Q: What chemical problem does this site pose for a binder?

A: The target, the Culicoides protein CSON002225, mixes exposed hydrophobic side chains with many acidic ones. A binder has to cover the greasy patches while leaving the charges beside them either paired or in water. All structures and binding outcomes here are computed predictions, not measurements.

Q: The target sequence is: MSFDVHNSESYYLENVNRDEAEVLLADNEIGTFLVRKSSDQIHLALSIKEPSKIGHYQIVRNNVNGRCEFKIGEQSFPALPELLTFYKLHYVGEAPLIRPIYWNRGEENGTREEEQSSVPRLARVIMSRVPNAYDPNELELRRGEIIEVIRQNVNGKWEGRRLSTGTVGLFPFNHVIFIEDEDEDTA

The starting design, a two-helix minibinder, is: SRYLRGRLLRVMTLMTMNRRYLRRERAELMAIGGERAEREIARLERDFLRFAEIMQRKKERLMRRIAAQ

Predicted complex (target, then binder):
Amino acid sequence: MSFDVHNSESYYLENVNRDEAEVLLADNEIGTFLVRKSSDQIHLALSIKEPSKIGHYQIVRNNVNGRCEFKIGEQSFPALPELLTFYKLHYVGEAPLIRPIYWNRGEENGTREEEQSSVPRLARVIMSRVPNAYDPNELELRRGEIIEVIRQNVNGKWEGRRLSTGTVGLFPFNHVIFIEDEDEDTA
Amino acid sequence: SRYLRGRLLRVMTLMTMNRRYLRRERAELMAIGGERAEREIARLERDFLRFAEIMQRKKERLMRRIAAQ
């Protein structure tokens, strides 16, 4: 089963630098990859788990006669999905692209499988929120409350149950932190 | 250390999602337009920055802990 080159959420981590990409890929299988901004913040980089190292390959973005060009080494492509498709079958360095960083996770970054099989997880509200009057399904949030997160929709509007009242509604994901991910500095 | 790297991946994923959420929601509100949409954009941007700050601190702590191993 081949990965979907059009699902940029499975591979694109805009805010990851080279050192962070190496940490993220270290425990992954050969052929696991991500795409990030290069250090110049203008171009992109492909980082991939290879047999001997984590490989990093610059993807130069150009505008040639009004058309986008994505170039890696001597190869040029009209778009990133075409570049990624090519390297499924050709080694960029020591390995081809086999799977994006989020391919086999299933449940943690808003993948489409999360909504049906997940055991709901508890999260603490870190920012209060008054619902928008136009969205009657939005859950009011008060800092410190515990929300049972029922569904982590990929669009970032999560579904949850306020534990204190049992009320169910939608809320922006960036207003909570999962209890299991709290550390001593969050207290 | 696999545990710490897993947590780091989750934090960085949330940081990426936060930027995508901001861009998508802001674009929708800009298309609606008007004073209410402008107030919602301001709230959206404040919420983005607050969460981004929290995640950035978590990322830095996790990176230090991983480096200490």
């Amino acid at each position: 089963m081949s990965f979907d080159v059009h699902n940029s959420e499975s591979y694109y981590l805009e805010n990851v630098n080279r050192d962070e990409a190496e940490v993220l890929l270290a425990d992954n299988e050969i052929g696991t990859f991500l795409v990030r901004k290069s250090s110049d913040q203008i171009h992109l980089a492909l980082s991939i788990k290879e047999p001997s190292k984590i490989g990093h390959y610059q993807i130069v973005r150009n505008n040639v006669n009004g058309r986008c060009e994505f170039k890696i080494g001597e190869q040029s492509f009209p778009a990133l999905p075409e570049l990624l498709t090519f390297y499924k079958l050709h080694y960029v360095g020591e390995a081809p692209l086999i799977r994006p960083i989020y391919w086999n996770r299933g449940e943690e970054n808003g993948t489409r499988e999360e909504e049906q099989s997940s055991v709901p997880r508890l999260a603490r509200v870190i920012m209060s929120r008054v619902p928008n009057a136009y969205d009657p399904n939005e859950l009011e949030l008060r800092r410190g409350e515990i929300i049972e997160v029922i569904r982590q929709n990929v669009n970032g509007k999560w579904e949850g149950r306020r534990l204190s009242t049992g009320t169910v509604g939608l809320f922006p994901f960036n207003h909570v932190i999962f209890i299991e991910d709290e550390d001593e500095d969050t207290a | 250390s696999r545990y710490l790297r897993g947590r780091l991946l989750r934090v960085m994923t949330l940081m990426t999602m936060n930027r995508r959420y901001l861009r998508r929601e802001r674009a929708e509100l800009m298309a609606i337009g008007g004073e209410r949409a402008e107030r919602e954009i301001a709230r959206l941007e404040r919420d983005f920055l607050r969460f981004a700050e929290i995640m950035q601190r978590k990322k830095e702590r996790l990176m230090r802990r991983i480096a200490a191993q």

What happens in the first round, with R43F and D47E in the second helix?

A: Predicted binding is essentially unchanged. Binder R43 hydrogen-bonds to the backbone of target V130 but sits near the like-charged R129; phenylalanine has no lasting contact. Binder E47 keeps aspartate's contacts with target M127, R129 and H175. Neither edit is kept.

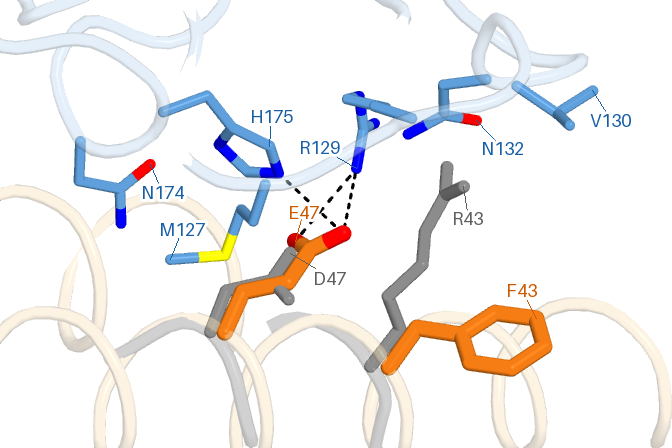
R43F and D47E near target M127, R129, V130 and H175, with old side chains gray, new ones orange and target residues blue. Dashes in these pictures mark polar contacts in a single prediction; only those that persist from model to model count as bonds in the text.

Q: What about T16N, in the first helix?

A: It makes no clear difference to predicted binding. Threonine only grazes the target's Y12–E14 loop, whereas asparagine hydrogen-bonds to the backbone of Y12 and lies against L13. The extra contacts bring no evident benefit, and threonine stays.

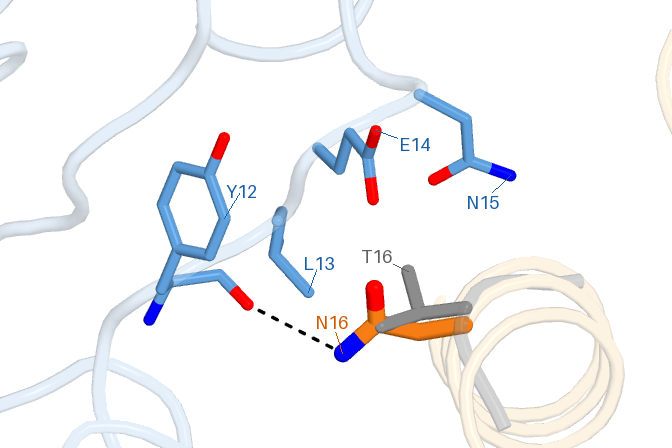
T16N beside target Y12, L13 and E14.

Q: And Y3F with M15I, in the same helix?

A: The prediction stays level, so both are dropped. The old side chains merely brush target E180 and N15, respectively, and their replacements find no steady partner.

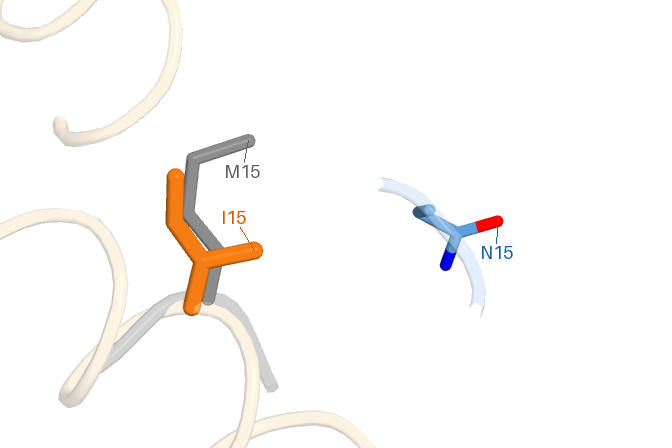
M15I near target N15.

Q: What does M12F do?

A: It is predicted to improve binding, and joins the best design so far. Methionine in the first helix rests against target V16, E20 and L24; phenylalanine keeps these and adds N15. A broad, rigid ring plausibly covers this partly hydrophobic patch better. Other contacts shift too: binder M17 reaches target W158, while binder R23 loses its salt bridge to target E14.

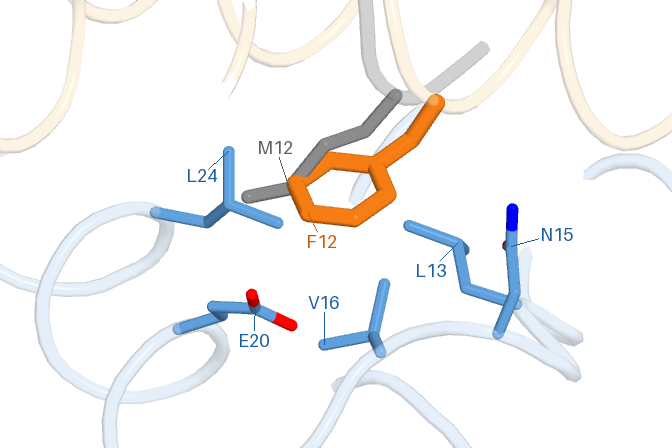
M12F among target N15, V16, E20 and L24.

Q: How do N18Q and R36Q fare?

A: Neither a gain nor a loss is predicted, and they are set aside. In the first helix, glutamine preserves asparagine's contact with target F173 and hydrogen bond to N174, as a similar amide might. In the second, binder Q36 still meets target Y134 and adds A133.

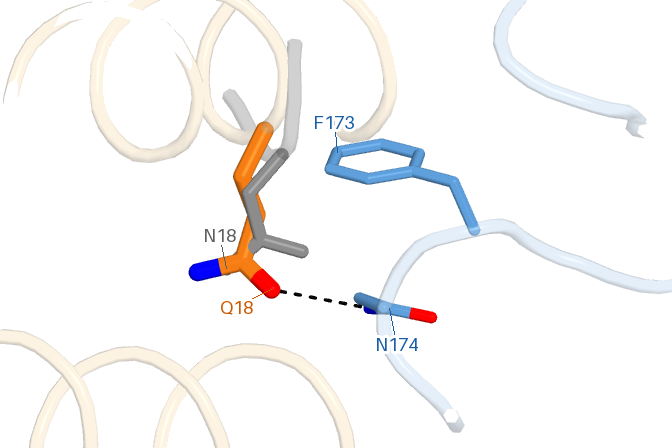
N18Q beside target F173 and N174.

Q: What comes of L9E?

A: A predicted loss, so leucine stays. From the first helix it nestles against target L24, I101 and Y102, with a backbone hydrogen bond to Y102. Glutamate gives up that bond and the I101 contact. Placing a charge among hydrophobic side chains probably costs it water without supplying a partner.

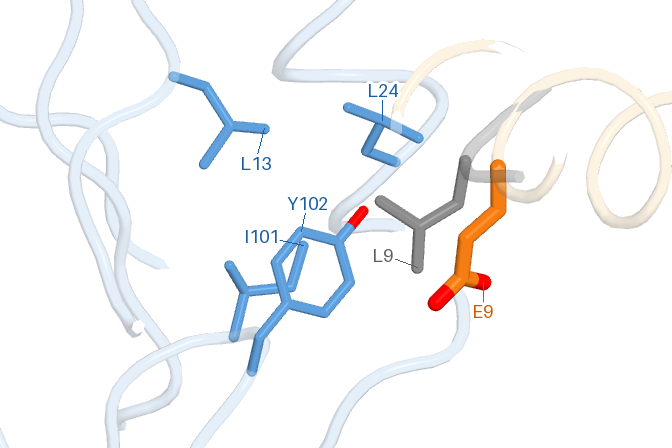
L9E among target L24, I101 and Y102.

Q: What if T13I and T16N come together?

A: The pair is predicted to improve binding, and both are carried forward alongside M12F. Binder position 13 trades a hydrogen bond to target Y102 for nonpolar contact with it. Binder N16 hydrogen-bonds to the backbone of target Y12 and E14 and touches L13, where threonine hardly reached the loop. T16N alone was neutral on an earlier design and T13I is untested alone, so the credit stays with the pair.

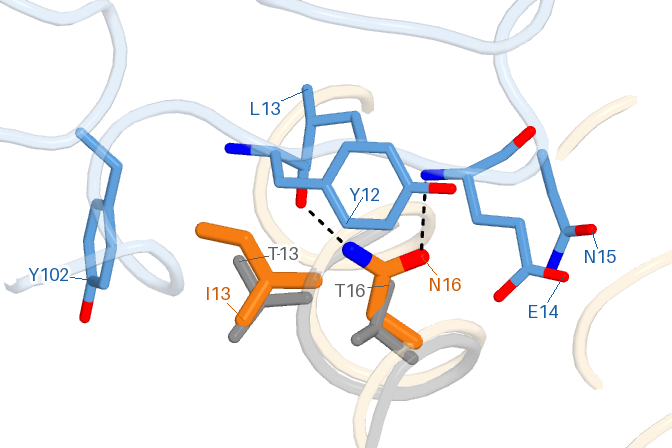
T13I and T16N with target Y12, L13, E14 and Y102.

Q: And R5E with L9P, early in the first helix?

A: They are predicted to impair binding and are discarded. Reversing the charge at binder position 5 removes the salt bridge to target D27. Proline keeps contact with target L24 but loses I101 and Y102, and it also tends to disrupt helices. Either edit could be responsible.

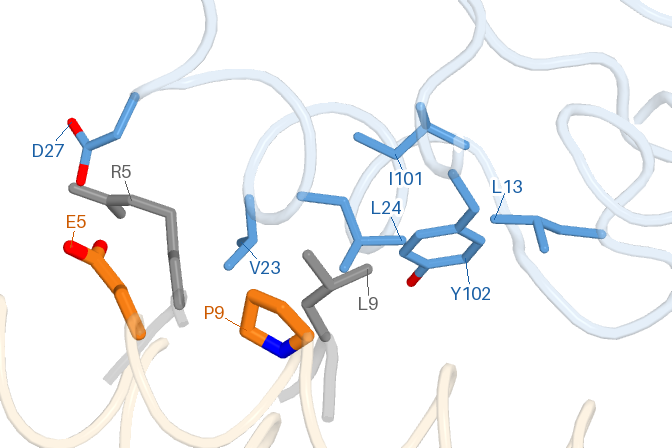
R5E and L9P near target L24, D27, I101 and Y102.

Q: What about R61K, in the second helix?

A: Predicted binding holds steady, and arginine remains. It lies against target D185 and forms a salt bridge with it; lysine pairs with both D183 and D185. Either positive side chain seems to suit this acidic stretch.

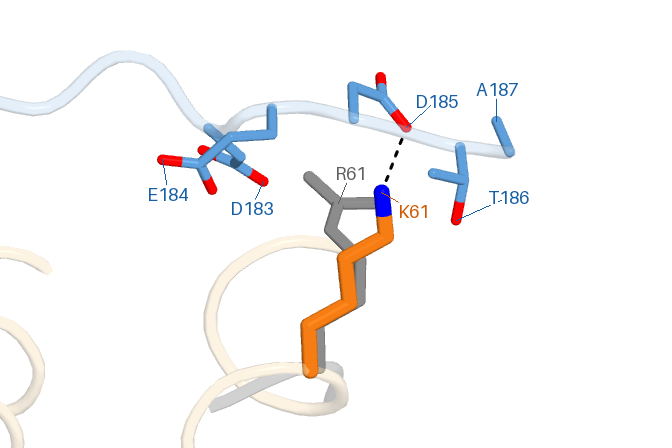
R61K near target D183 and D185.

Q: How does the round with F12M and M15F go?

A: It comes out about even in the prediction, and is not adopted. Binder M12 loses the ring's contacts with target N15 and L24 but picks up L13, while binder F15 settles against N15, which methionine only skimmed. The new ring may compensate for the old, or position 12 may matter less in this design.

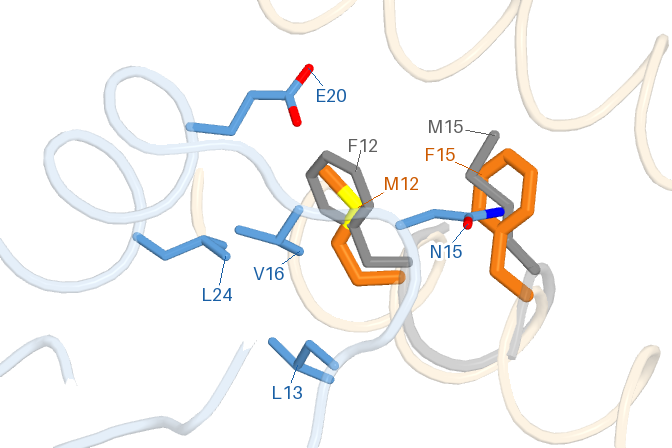
F12M and M15F around target L13, N15 and L24.

Q: And R50K?

A: No real change is predicted, so arginine stays. Both side chains reach from the second helix to target M127. Lysine avoids arginine's close approach to the positive target R143, with no apparent reward.

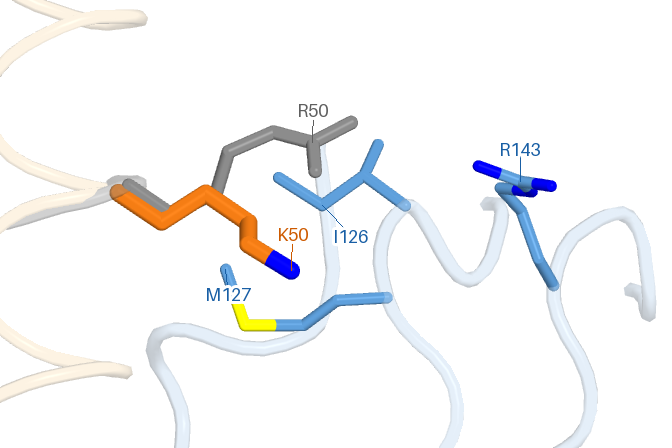
R50K near target M127 and R143.

Q: What follows from R19Y and Y21Q, in the first helix?

A: A loss is predicted, and neither is retained. Tyrosine at binder position 19 still touches target N15 but forfeits the salt bridge to E14. Binder Y21 spreads across target G156, K157, P172 and F173; glutamine keeps only F173 of these and adds a hydrogen bond to the backbone of N155. Lost aromatic coverage is a plausible cause, though the edits are not separated.

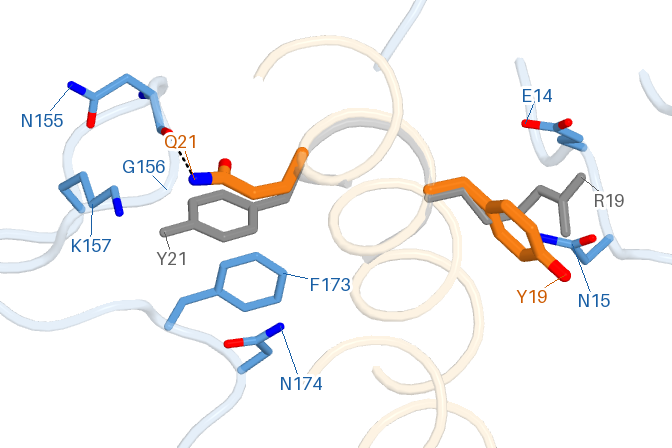
R19Y and Y21Q with target E14, N155, G156, K157 and F173.

Q: What about N18R with R20K?

A: The predicted loss is large, and both are rejected. Arginine at binder position 18 loses the hydrogen bond to target N174 and scarcely reaches F173. Binder K20 keeps the salt bridge to target E9 but no longer lies against it. The second helix also loses contacts with target I126 and M127. A long, charged side chain may fit poorly where amides sat well, but R20K could contribute.

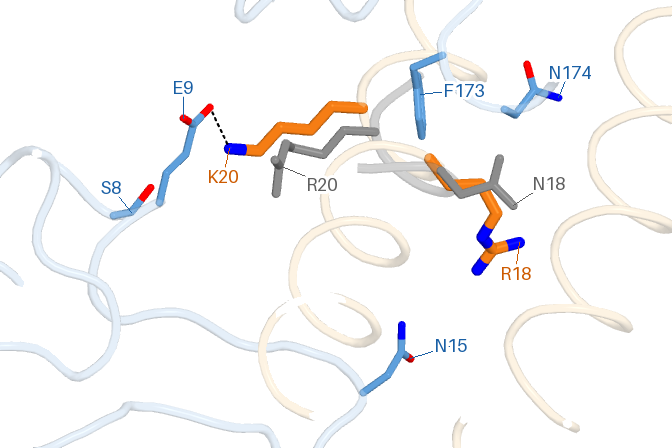
N18R and R20K near target E9, F173 and N174.

Q: And Y3W with R19S?

A: Predicted binding hardly moves, and they are left out. Tryptophan finds no stable contact where tyrosine brushed target E180. Serine gives up the salt bridge to target E14, so that bridge looks dispensable. This points toward Y21Q in the earlier loss, without proving it.

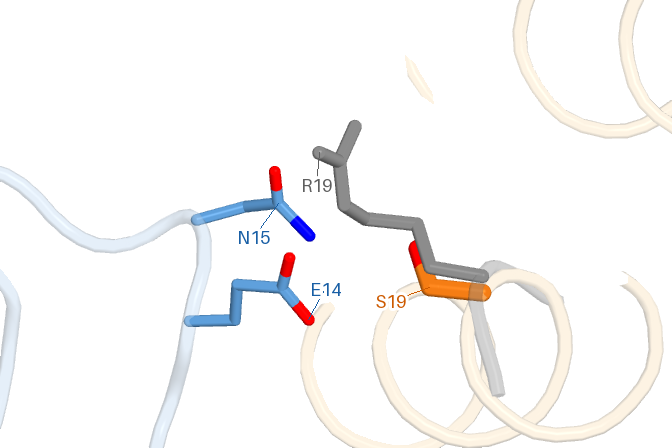
R19S beside target E14 and N15.

Q: What does I66V do, near the end of the second helix?

A: It leaves predicted binding much the same, and isoleucine is retained. The smaller valine still reaches target V23, apparently well enough.

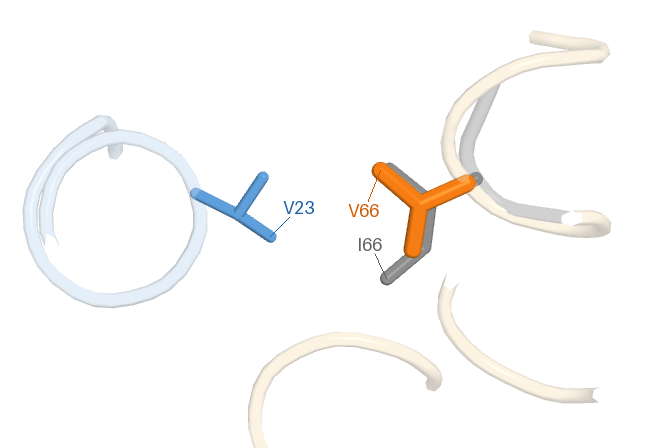
I66V beside target V23.

Q: And I54V, in the same helix?

A: The prediction is flat, so the edit is not taken up. Both side chains make only glancing contact with target I126 and I177, leaving little to lose.

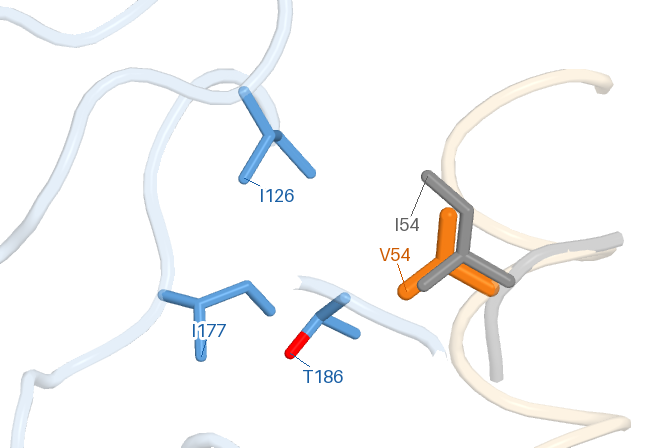
I54V near target I126 and I177.

Q: Which design is best overall?

A: The one carrying M12F, T13I and T16N, with a large predicted gain over the start and a confidently modelled interface. Its sequence is: SRYLRGRLLRVFILMNMNRRYLRRERAELMAIGGERAEREIARLERDFLRFAEIMQRKKERLMRRIAAQ

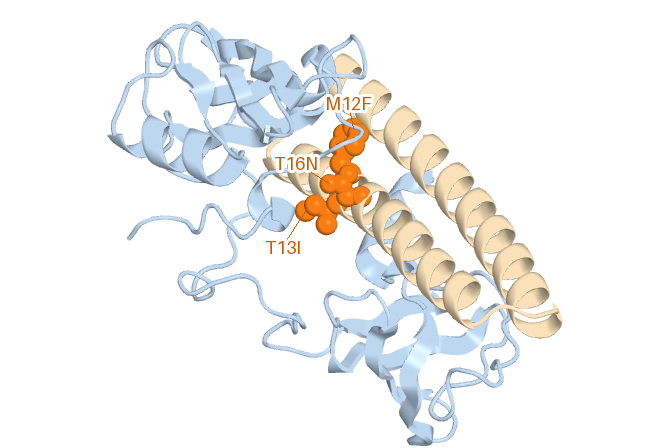
The final complex, with the target pale blue, the binder pale orange and the side chains that differ from the start as orange spheres.

Q: What does this target want from a binder?

A: The predictions favor hydrophobic coverage from the first helix: leucine at binder position 9 against target L24, I101 and Y102, and phenylalanine at 12 against V16 and L24, though methionine serves when 15 is phenylalanine. They favor binder I13 against target Y102 together with binder N16 bonding to the target's loop backbone.

Around target F173, they support an amide at binder position 18 that can hydrogen-bond to target N174, and probably an aromatic ring at 21. Binder L14, M17 and F51 also meet that target ring, but are untested.

Complementary charges surround these patches: binder R5, R20 and R61 pair with target D27, E9 and D185, and an acid at binder position 47 pairs with target R129. Binder positions 3, 50, 54 and 66 tolerate the similar side chains tried.

The predictions argue against glutamate at binder position 9, and against the combinations R5E with L9P, R19Y with Y21Q and, above all, N18R with R20K.